The surface we want to cover belongs to an ASCH domain-containing protein from Acinetobacter, and the chain shown may be just one domain of it. One side is a helix rich in aromatic side chains. Beside it runs a strand that mixes greasy residues with arginine, and around the rim sit loops carrying threonine, proline, methionine and histidine. So the surface offers grease in the middle, positive charge at one edge and small polar groups at another. The binder is a 64-residue minibinder that lays two helices across it.

The target sequence: MIACVMSHLSKYIQSILYPEQPSEYQIIDKEEKIKEWFDGDVQVIGKMSLFQFENGTMIRKIEEHDAVPIEIEACREHWISYEVVTHQNQSGNITPKRIQFNSECREAFWLKYFQDENV

The starting binder: MSEKEELEEAERIQDEMWMKLHIMLHRANREGDEELAEIIEDLIEIVEDSKRPFYRLRKAIERQ

In silico complex, binder last:
Amino acid sequence: MIACVMSHLSKYIQSILYPEQPSEYQIIDKEEKIKEWFDGDVQVIGKMSLFQFENGTMIRKIEEHDAVPIEIEACREHWISYEVVTHQNQSGNITPKRIQFNSECREAFWLKYFQDENV
Amino acid sequence: MSEKEELEEAERIQDEMWMKLHIMLHRANREGDEELAEIIEDLIEIVEDSKRPFYRLRKAIERQ
């Protein structure tokens, strides 16, 4: 038996990606930090975002991609991760506590699946 | 190329396994099976840790 209400991380990610749509989870603050580095010969651009939600949840989003864009790739490599950082004011657990995608296409697929889930 | 095709298949299998594990995790959590959820989370972490090595392998093959 679950002692607290479980919520799915995808709902938080939907709020992050589509802030103009109605959402069960409201973002009240966002901080960003951009870094650049080399991975061998390749220049990488990284972005760390920290999202604070009204219910006290904080989610860290980290993105990495090569600095040279390739316009013809439909599912270009774009490393995206989300991690739940704190549960200070939450009434339930969030699952999964972290997720990593290696493209926006895989992010979209995963989100779509869990949006339309049957219980 | 046979080597490139084998890599693409391995990457597809890895992605399928990753997705199935997430589906299993969701079910385990909704059913309150905490022990099963913990095991599945461990497996997902292993699969996600393999994504960077697969990327490095693909880059090495593409340099040939």

In the starting model, binder helix 1 puts W18, M19 and H22 on the target's aromatic helix, around W110 and F114. N29, further along, reaches the target's T95. Helix 2 brings E48 to the target's R98, and R52 to its E64. Keep in mind that every structure here is a model, and every change in binding is a computed forecast that nobody has measured. As each mutation is named, try a guess before reading on.

The first mutant is M19S + E48R. Per the model, binding after this pair, relative to the running best, moves downward, and by a lot. In the running best, M19 nestles among the target's F109, W110, Y113 and F114, while E48 forms a salt bridge with R98 and its side chain hydrogen-bonds to the backbone of Q100. The model gives no pose we can trust for the mutant. A likely reason is that serine offers little grease and arginine brings like charge to R98, but the pair can't be split. The starting design stays the running best.

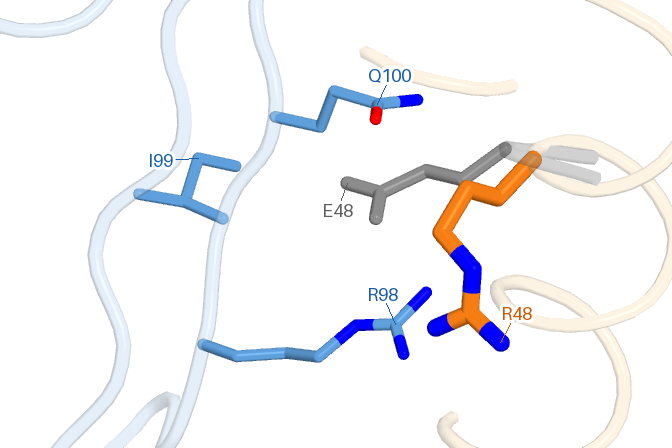
E48R on the binder, laid onto the earlier design's pose, with the old side chain in gray, the new one in orange and the target's R98, I99 and Q100 in blue. The close-ups each come from a single predicted structure, whose polar contacts are dashed; only those that persist from model to model count as bonds in the text.

Next comes I23Y + R30L. This pair, within the binding region of the binder, is predicted to disfavor binding to the target. I23 rests against the target's Y113, and R30 lies along V119 near the end of the chain. No dependable pose comes back, so the new contacts are unknown. Perhaps the larger tyrosine crowds the spot that isoleucine fills, but R30L could equally be to blame. The running best is unchanged.

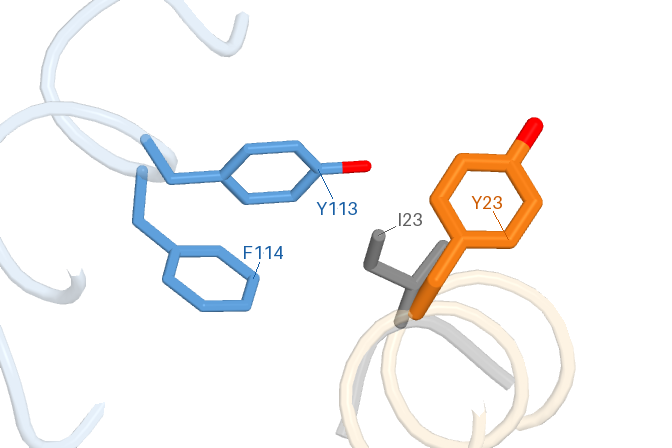
I23Y on the binder, beside the target's Y113 and F114.

Now a charge reversal, D15R. Benchmarked against the running best, the D15R variant is ranked about equally for predicted binding. D15 makes a salt bridge with the target's R106; R15 still touches R106, but with like charge close by. Elsewhere, the binder's E45 picks up a salt bridge with the target's R98, which may offset the loss. The mutation is not carried forward.

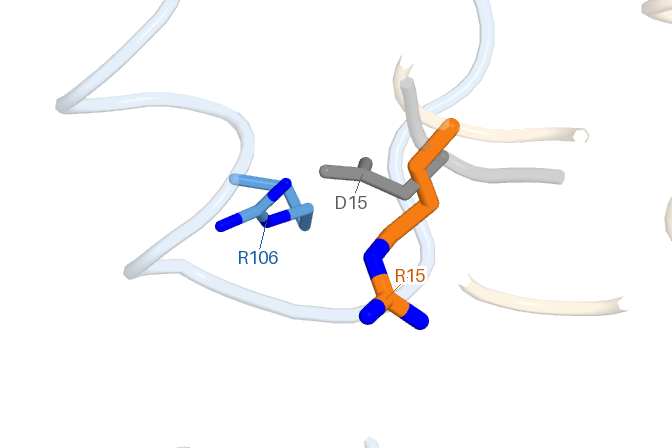
D15R on the binder, facing the target's R106.

The next mutant is I23K + E48K. Against the running best, it loses on predicted affinity, and heavily. I23 gives up its place against Y113, and E48 gives up its salt bridge with R98 and its hydrogen bond to the backbone of Q100. The modelled pose is again too uncertain to read. Lysine at 48 puts positive charge near a target arginine, which is a plausible cause, though K23 also places charge where a greasy side chain sat. The running best stays put.

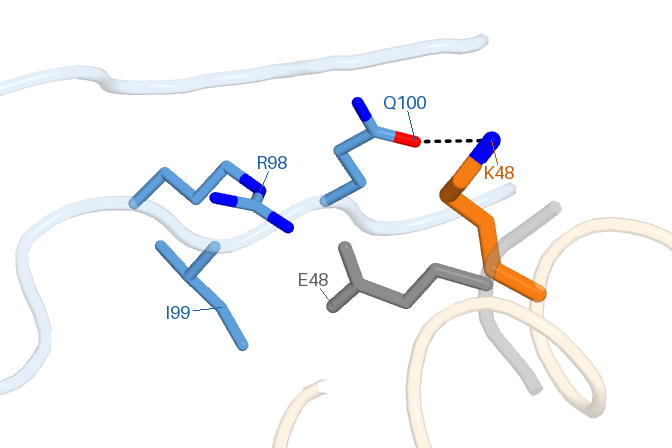
E48K on the binder, near the target's R98, I99 and Q100.

Then a single change on helix 1, N29M. The N29M variant of the binder gains predicted affinity, and the gain is large. N29 hydrogen-bonds to the target's T95 and lies against it. M29 turns to the target's M6, S7 and H8 instead. Around it, H22 gains a hydrogen bond to W110, L25 reaches T95 and E41 meets P96, while D15 gives up its packing against R106. The likely reason is that a long, greasy side chain covers more of this loop than asparagine can. N29M becomes the new running best.

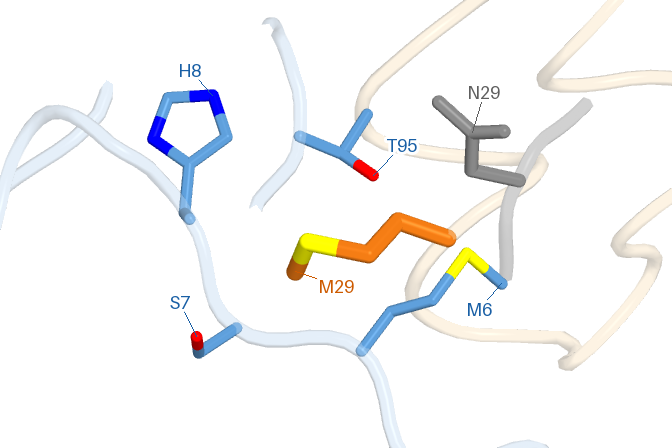
N29M on the binder, with the target's M6, S7, H8 and T95.

On that background comes L25N. Per the model, binding after L25N, relative to the running best, moves upward. L25 lies against the target's T95 and P96. N25 swaps that greasy contact for a hydrogen bond to T95, and the binder's E41 now hydrogen-bonds to T95 as well. E48 loses its packing against Q100. It seems that a polar side chain suits this threonine better than leucine does. The running best now carries N29M and L25N.

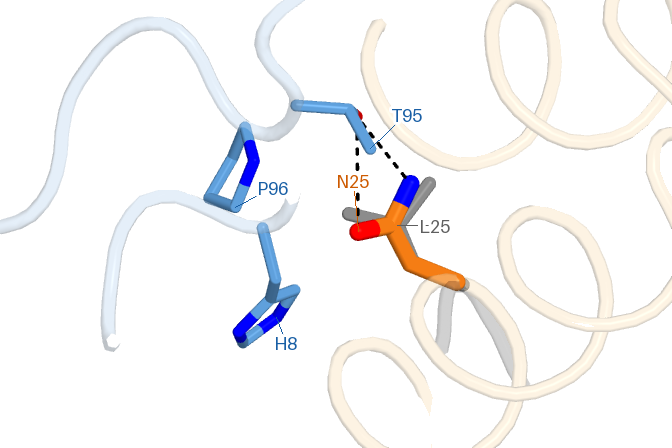
L25N on the binder, close to the target's H8, T95 and P96.

Back to position 19, this time alone, with M19Y. This mutation, within the binding region of the binder, is predicted to strongly disfavor binding to the target. M19 sits among F109, W110, Y113 and F114, and the model can't settle on a pose once tyrosine replaces it. Tyrosine is aromatic, like its neighbors, but it is also bulkier and more rigid than methionine, so poor fit is a reasonable inference. The running best keeps M19.

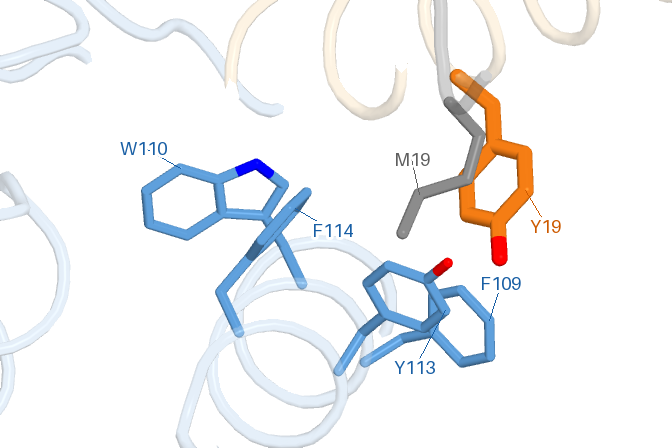
M19Y on the binder, among the target's F109, W110, Y113 and F114.

Now helix 2, with E41I. Benchmarked against the running best, the E41I variant is ranked lower for predicted binding. E41 hydrogen-bonds to T95 and to the backbone of K97, and lies against P96 and K97. I41 keeps only the P96 contact. H22 also loses its hydrogen bond to W110, while K51 gains contact with Q100. Isoleucine's side chain can't hydrogen-bond, which probably costs it here. The mutation is dropped.

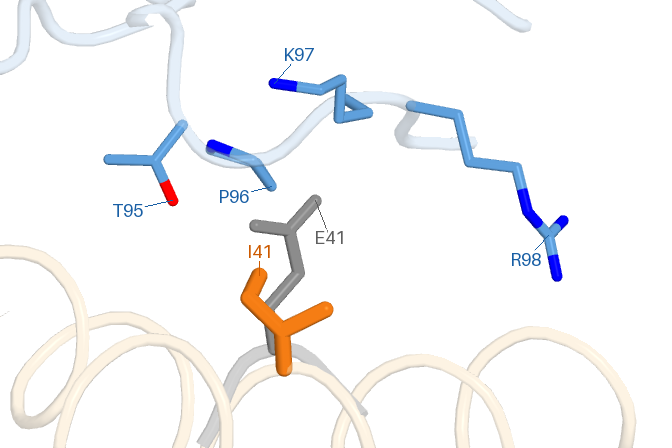
E41I on the binder, by the target's T95, P96, K97 and R98.

The same position gets a small polar residue in E41S. Against the running best, the E41S variant roughly ties on predicted affinity. S41 loses the hydrogen bond to T95 but keeps the one to the backbone of K97, along with contact to P96. N25 and A37 move in against T95, and N25 also meets P96, while M19 loses its contact with W110. Keeping one hydrogen bond may be why serine holds level. The running best retains E41.

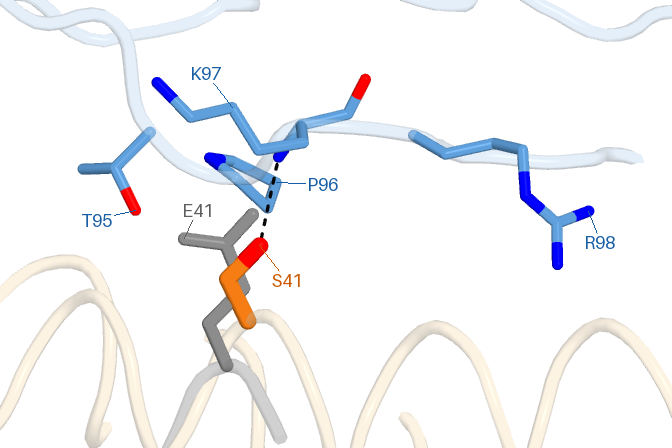
E41S on the binder, by the target's T95, P96, K97 and R98.

Further down helix 2 is K59R. The K59R variant of the binder more or less keeps its predicted affinity. K59 only brushes the target's E77, whereas R59 forms a salt bridge with the target's D39. One positive charge replaces another, and a salt bridge at the rim, exposed to water, may add little. K59 stays in the running best.

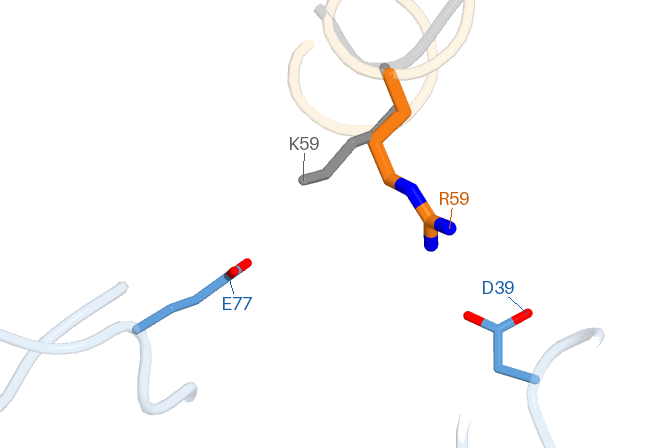
K59R on the binder, with the target's D39 and E77.

Next, in the loop between the helices, D33N. Per the model, binding after D33N, relative to the running best, moves neither up nor down to any real degree. D33 grazes the target's M6, and so does N33. The mutation removes a negative charge, but with so slight a contact there is little for it to change. The running best is as before.

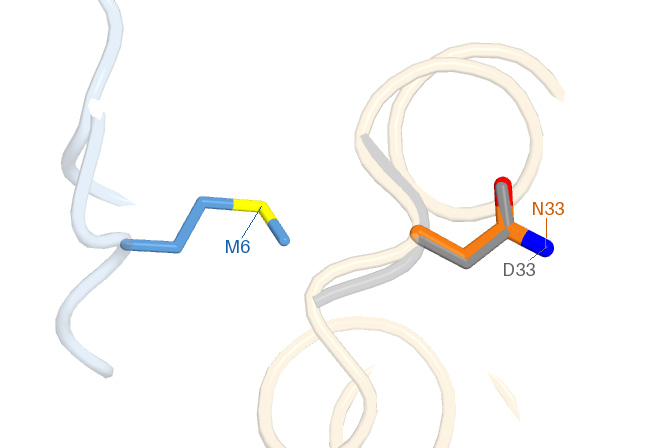
D33N on the binder, near the target's M6.

Position 26 comes up now, with H26Q. This mutation, within the binding region of the binder, is predicted to disfavor binding to the target. Both H26 and Q26 lie against the target's H8 and F114, so the contact list doesn't explain the drop. One possibility is the loss of an aromatic ring beside F114. H26 remains in the running best.

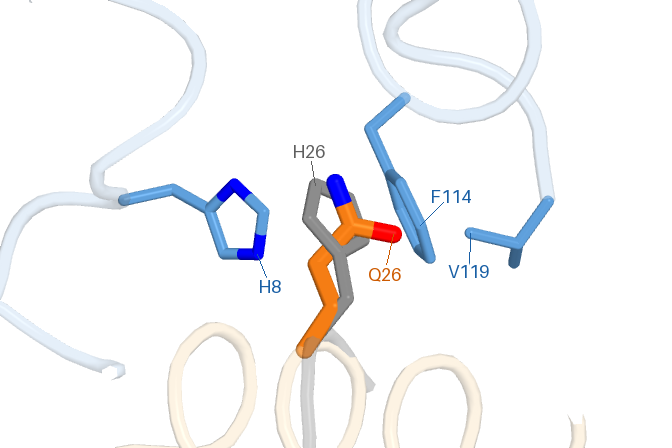
H26Q on the binder, with the target's H8, F114 and V119.

The next mutant is H26F + E48F. Benchmarked against the running best, it is ranked far lower for predicted binding. F26 keeps H8 and F114 and adds V119. F48 reaches W79, Q100 and F101, but E48's contact with I99 and its hydrogen bonds with Q100, from both side chain and backbone, are gone. The whole pose shifts: H22 loses F114, N25 loses its hydrogen bond to T95 and M29 loses S7, while K51 gains N102. Bulk at 48 may push the helix out of place, though F26 can't be cleared. Neither mutation is kept.

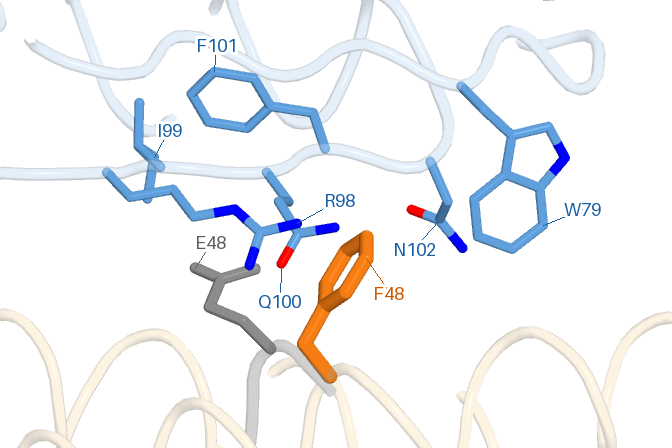
E48F on the binder, with the target's W79, R98, I99, Q100, F101 and N102.

Position 29 returns as M29S. Against the running best, the M29S variant loses on predicted affinity. M29 covers the target's M6, S7, H8 and T95; S29 makes only faint contact with M6 and T95. E34 gains contact with C4. The simplest reading is that serine is too short to replace the greasy cover. M29 stays.

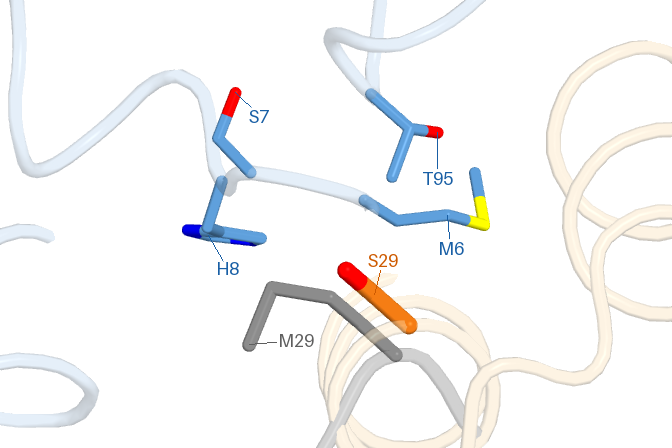
M29S on the binder, with the target's M6, S7, H8 and T95.

Two neighbors on helix 2 change together in E45D + E48G. The E45D + E48G variant of the binder gains predicted affinity. E45 hardly meets R98, but D45 forms a salt bridge with it. G48 just grazes Q100, losing E48's hydrogen bonds there and its contact with I99. D49 gains a hydrogen bond to Q100, while K51 loses one to that residue's backbone, and E41 lets go of K97. The new pairing of opposite charges may help, but the credit can't be divided. Both mutations join the running best.

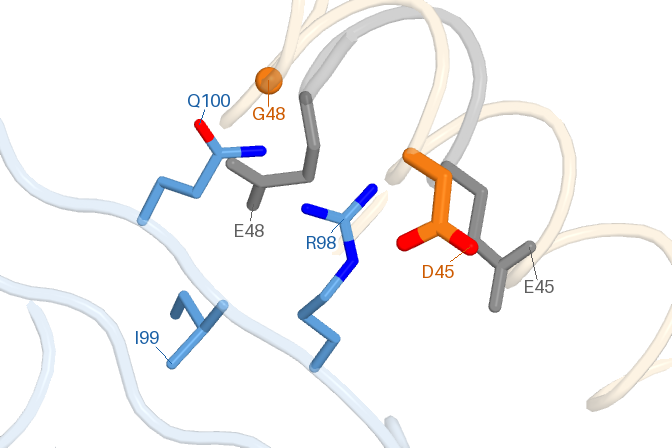
E45D and E48G on the binder, by the target's R98, I99 and Q100.

Position 26 is tried again, with H26D. Per the model, binding after H26D, relative to the running best, moves downward by a wide margin. D26 still meets H8 and F114, and E41 even regains K97, contacting it and hydrogen-bonding to its backbone. The contacts alone don't account for the fall. As with glutamine, the aromatic ring is lost, and here a negative charge also lands beside a greasy ring. H26 is retained.

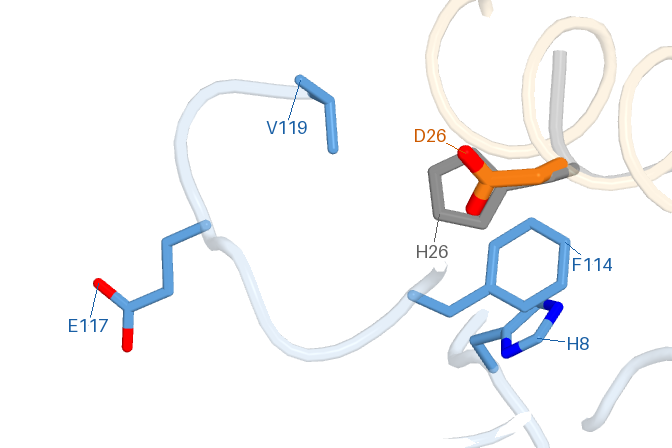
H26D on the binder, with the target's H8, F114, E117 and V119.

Then comes M29Y + E41L. This pair, within the binding region of the binder, is predicted to strongly disfavor binding to the target. M29 gives up its cover of M6, S7, H8 and T95, and E41 its hydrogen bond to T95 and contact with P96. No trustworthy pose shows what replaces them. Leucine can't restore the hydrogen bond, and tyrosine may fit the loop poorly, but the pair hides each one's share. The running best stands.

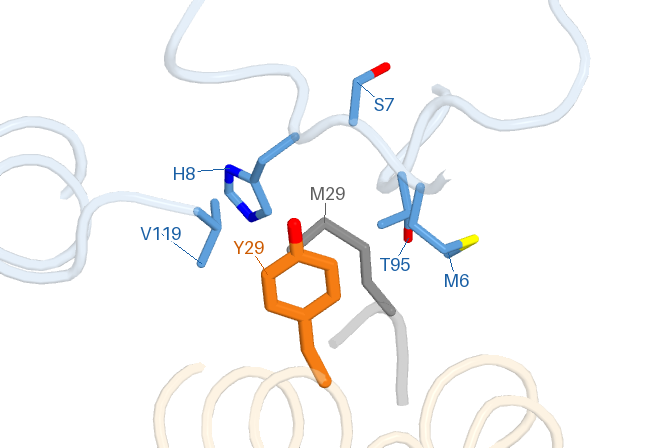
M29Y on the binder, with the target's M6, S7, H8, T95 and V119.

That leaves the E45D + E48G mutant as the best overall. It carries N29M, L25N, E45D and E48G, and its binding is predicted to be far better than the starting design's.

The best design: MSEKEELEEAERIQDEMWMKLHIMNHRAMREGDEELAEIIEDLIDIVGDSKRPFYRLRKAIERQ

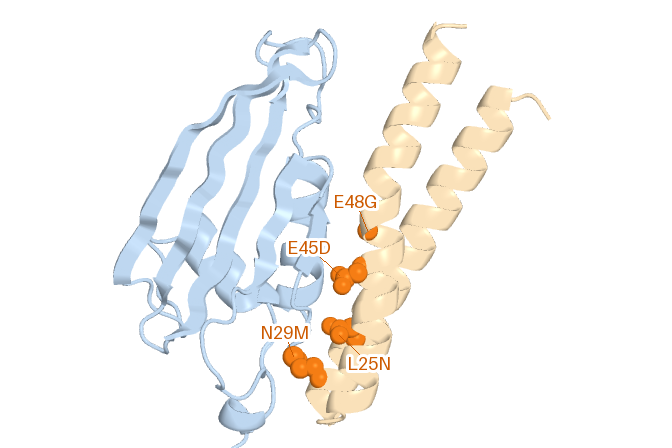
The whole complex, with the target in pale blue, the binder in pale orange and the side chains that differ from the start as orange spheres.

So what does this target want from a binder? Against its aromatic helix, the predictions favor methionine at 19: tyrosine alone does badly there, and serine does badly in a pair. W18 and H22 share that surface but are never tested. At 26 they favor histidine over glutamine or aspartate, while phenylalanine is seen only alongside E48F. Isoleucine at 23 looks worth keeping, with less certainty, since both replacements come in pairs.

By the loops, position 29 favors a long, greasy, flexible side chain; asparagine and serine both fall short of methionine. Position 25, facing T95, favors polar asparagine over leucine. Position 41 favors a side chain that can hydrogen-bond, with glutamate and serine about level and isoleucine worse.

Near R98, the predictions favor negative charge from the binder, now supplied by D45 and D49. Lysine, arginine and phenylalanine at 48 all appear in mutants that fall far, while glycine is accepted alongside D45. At the edges, D15, D33 and K59 tolerate the changes tried, so they look like poor places to seek large gains. The things to avoid are positive charge by R98, a negative charge at 26, and losing the greasy cover at 19 and 29.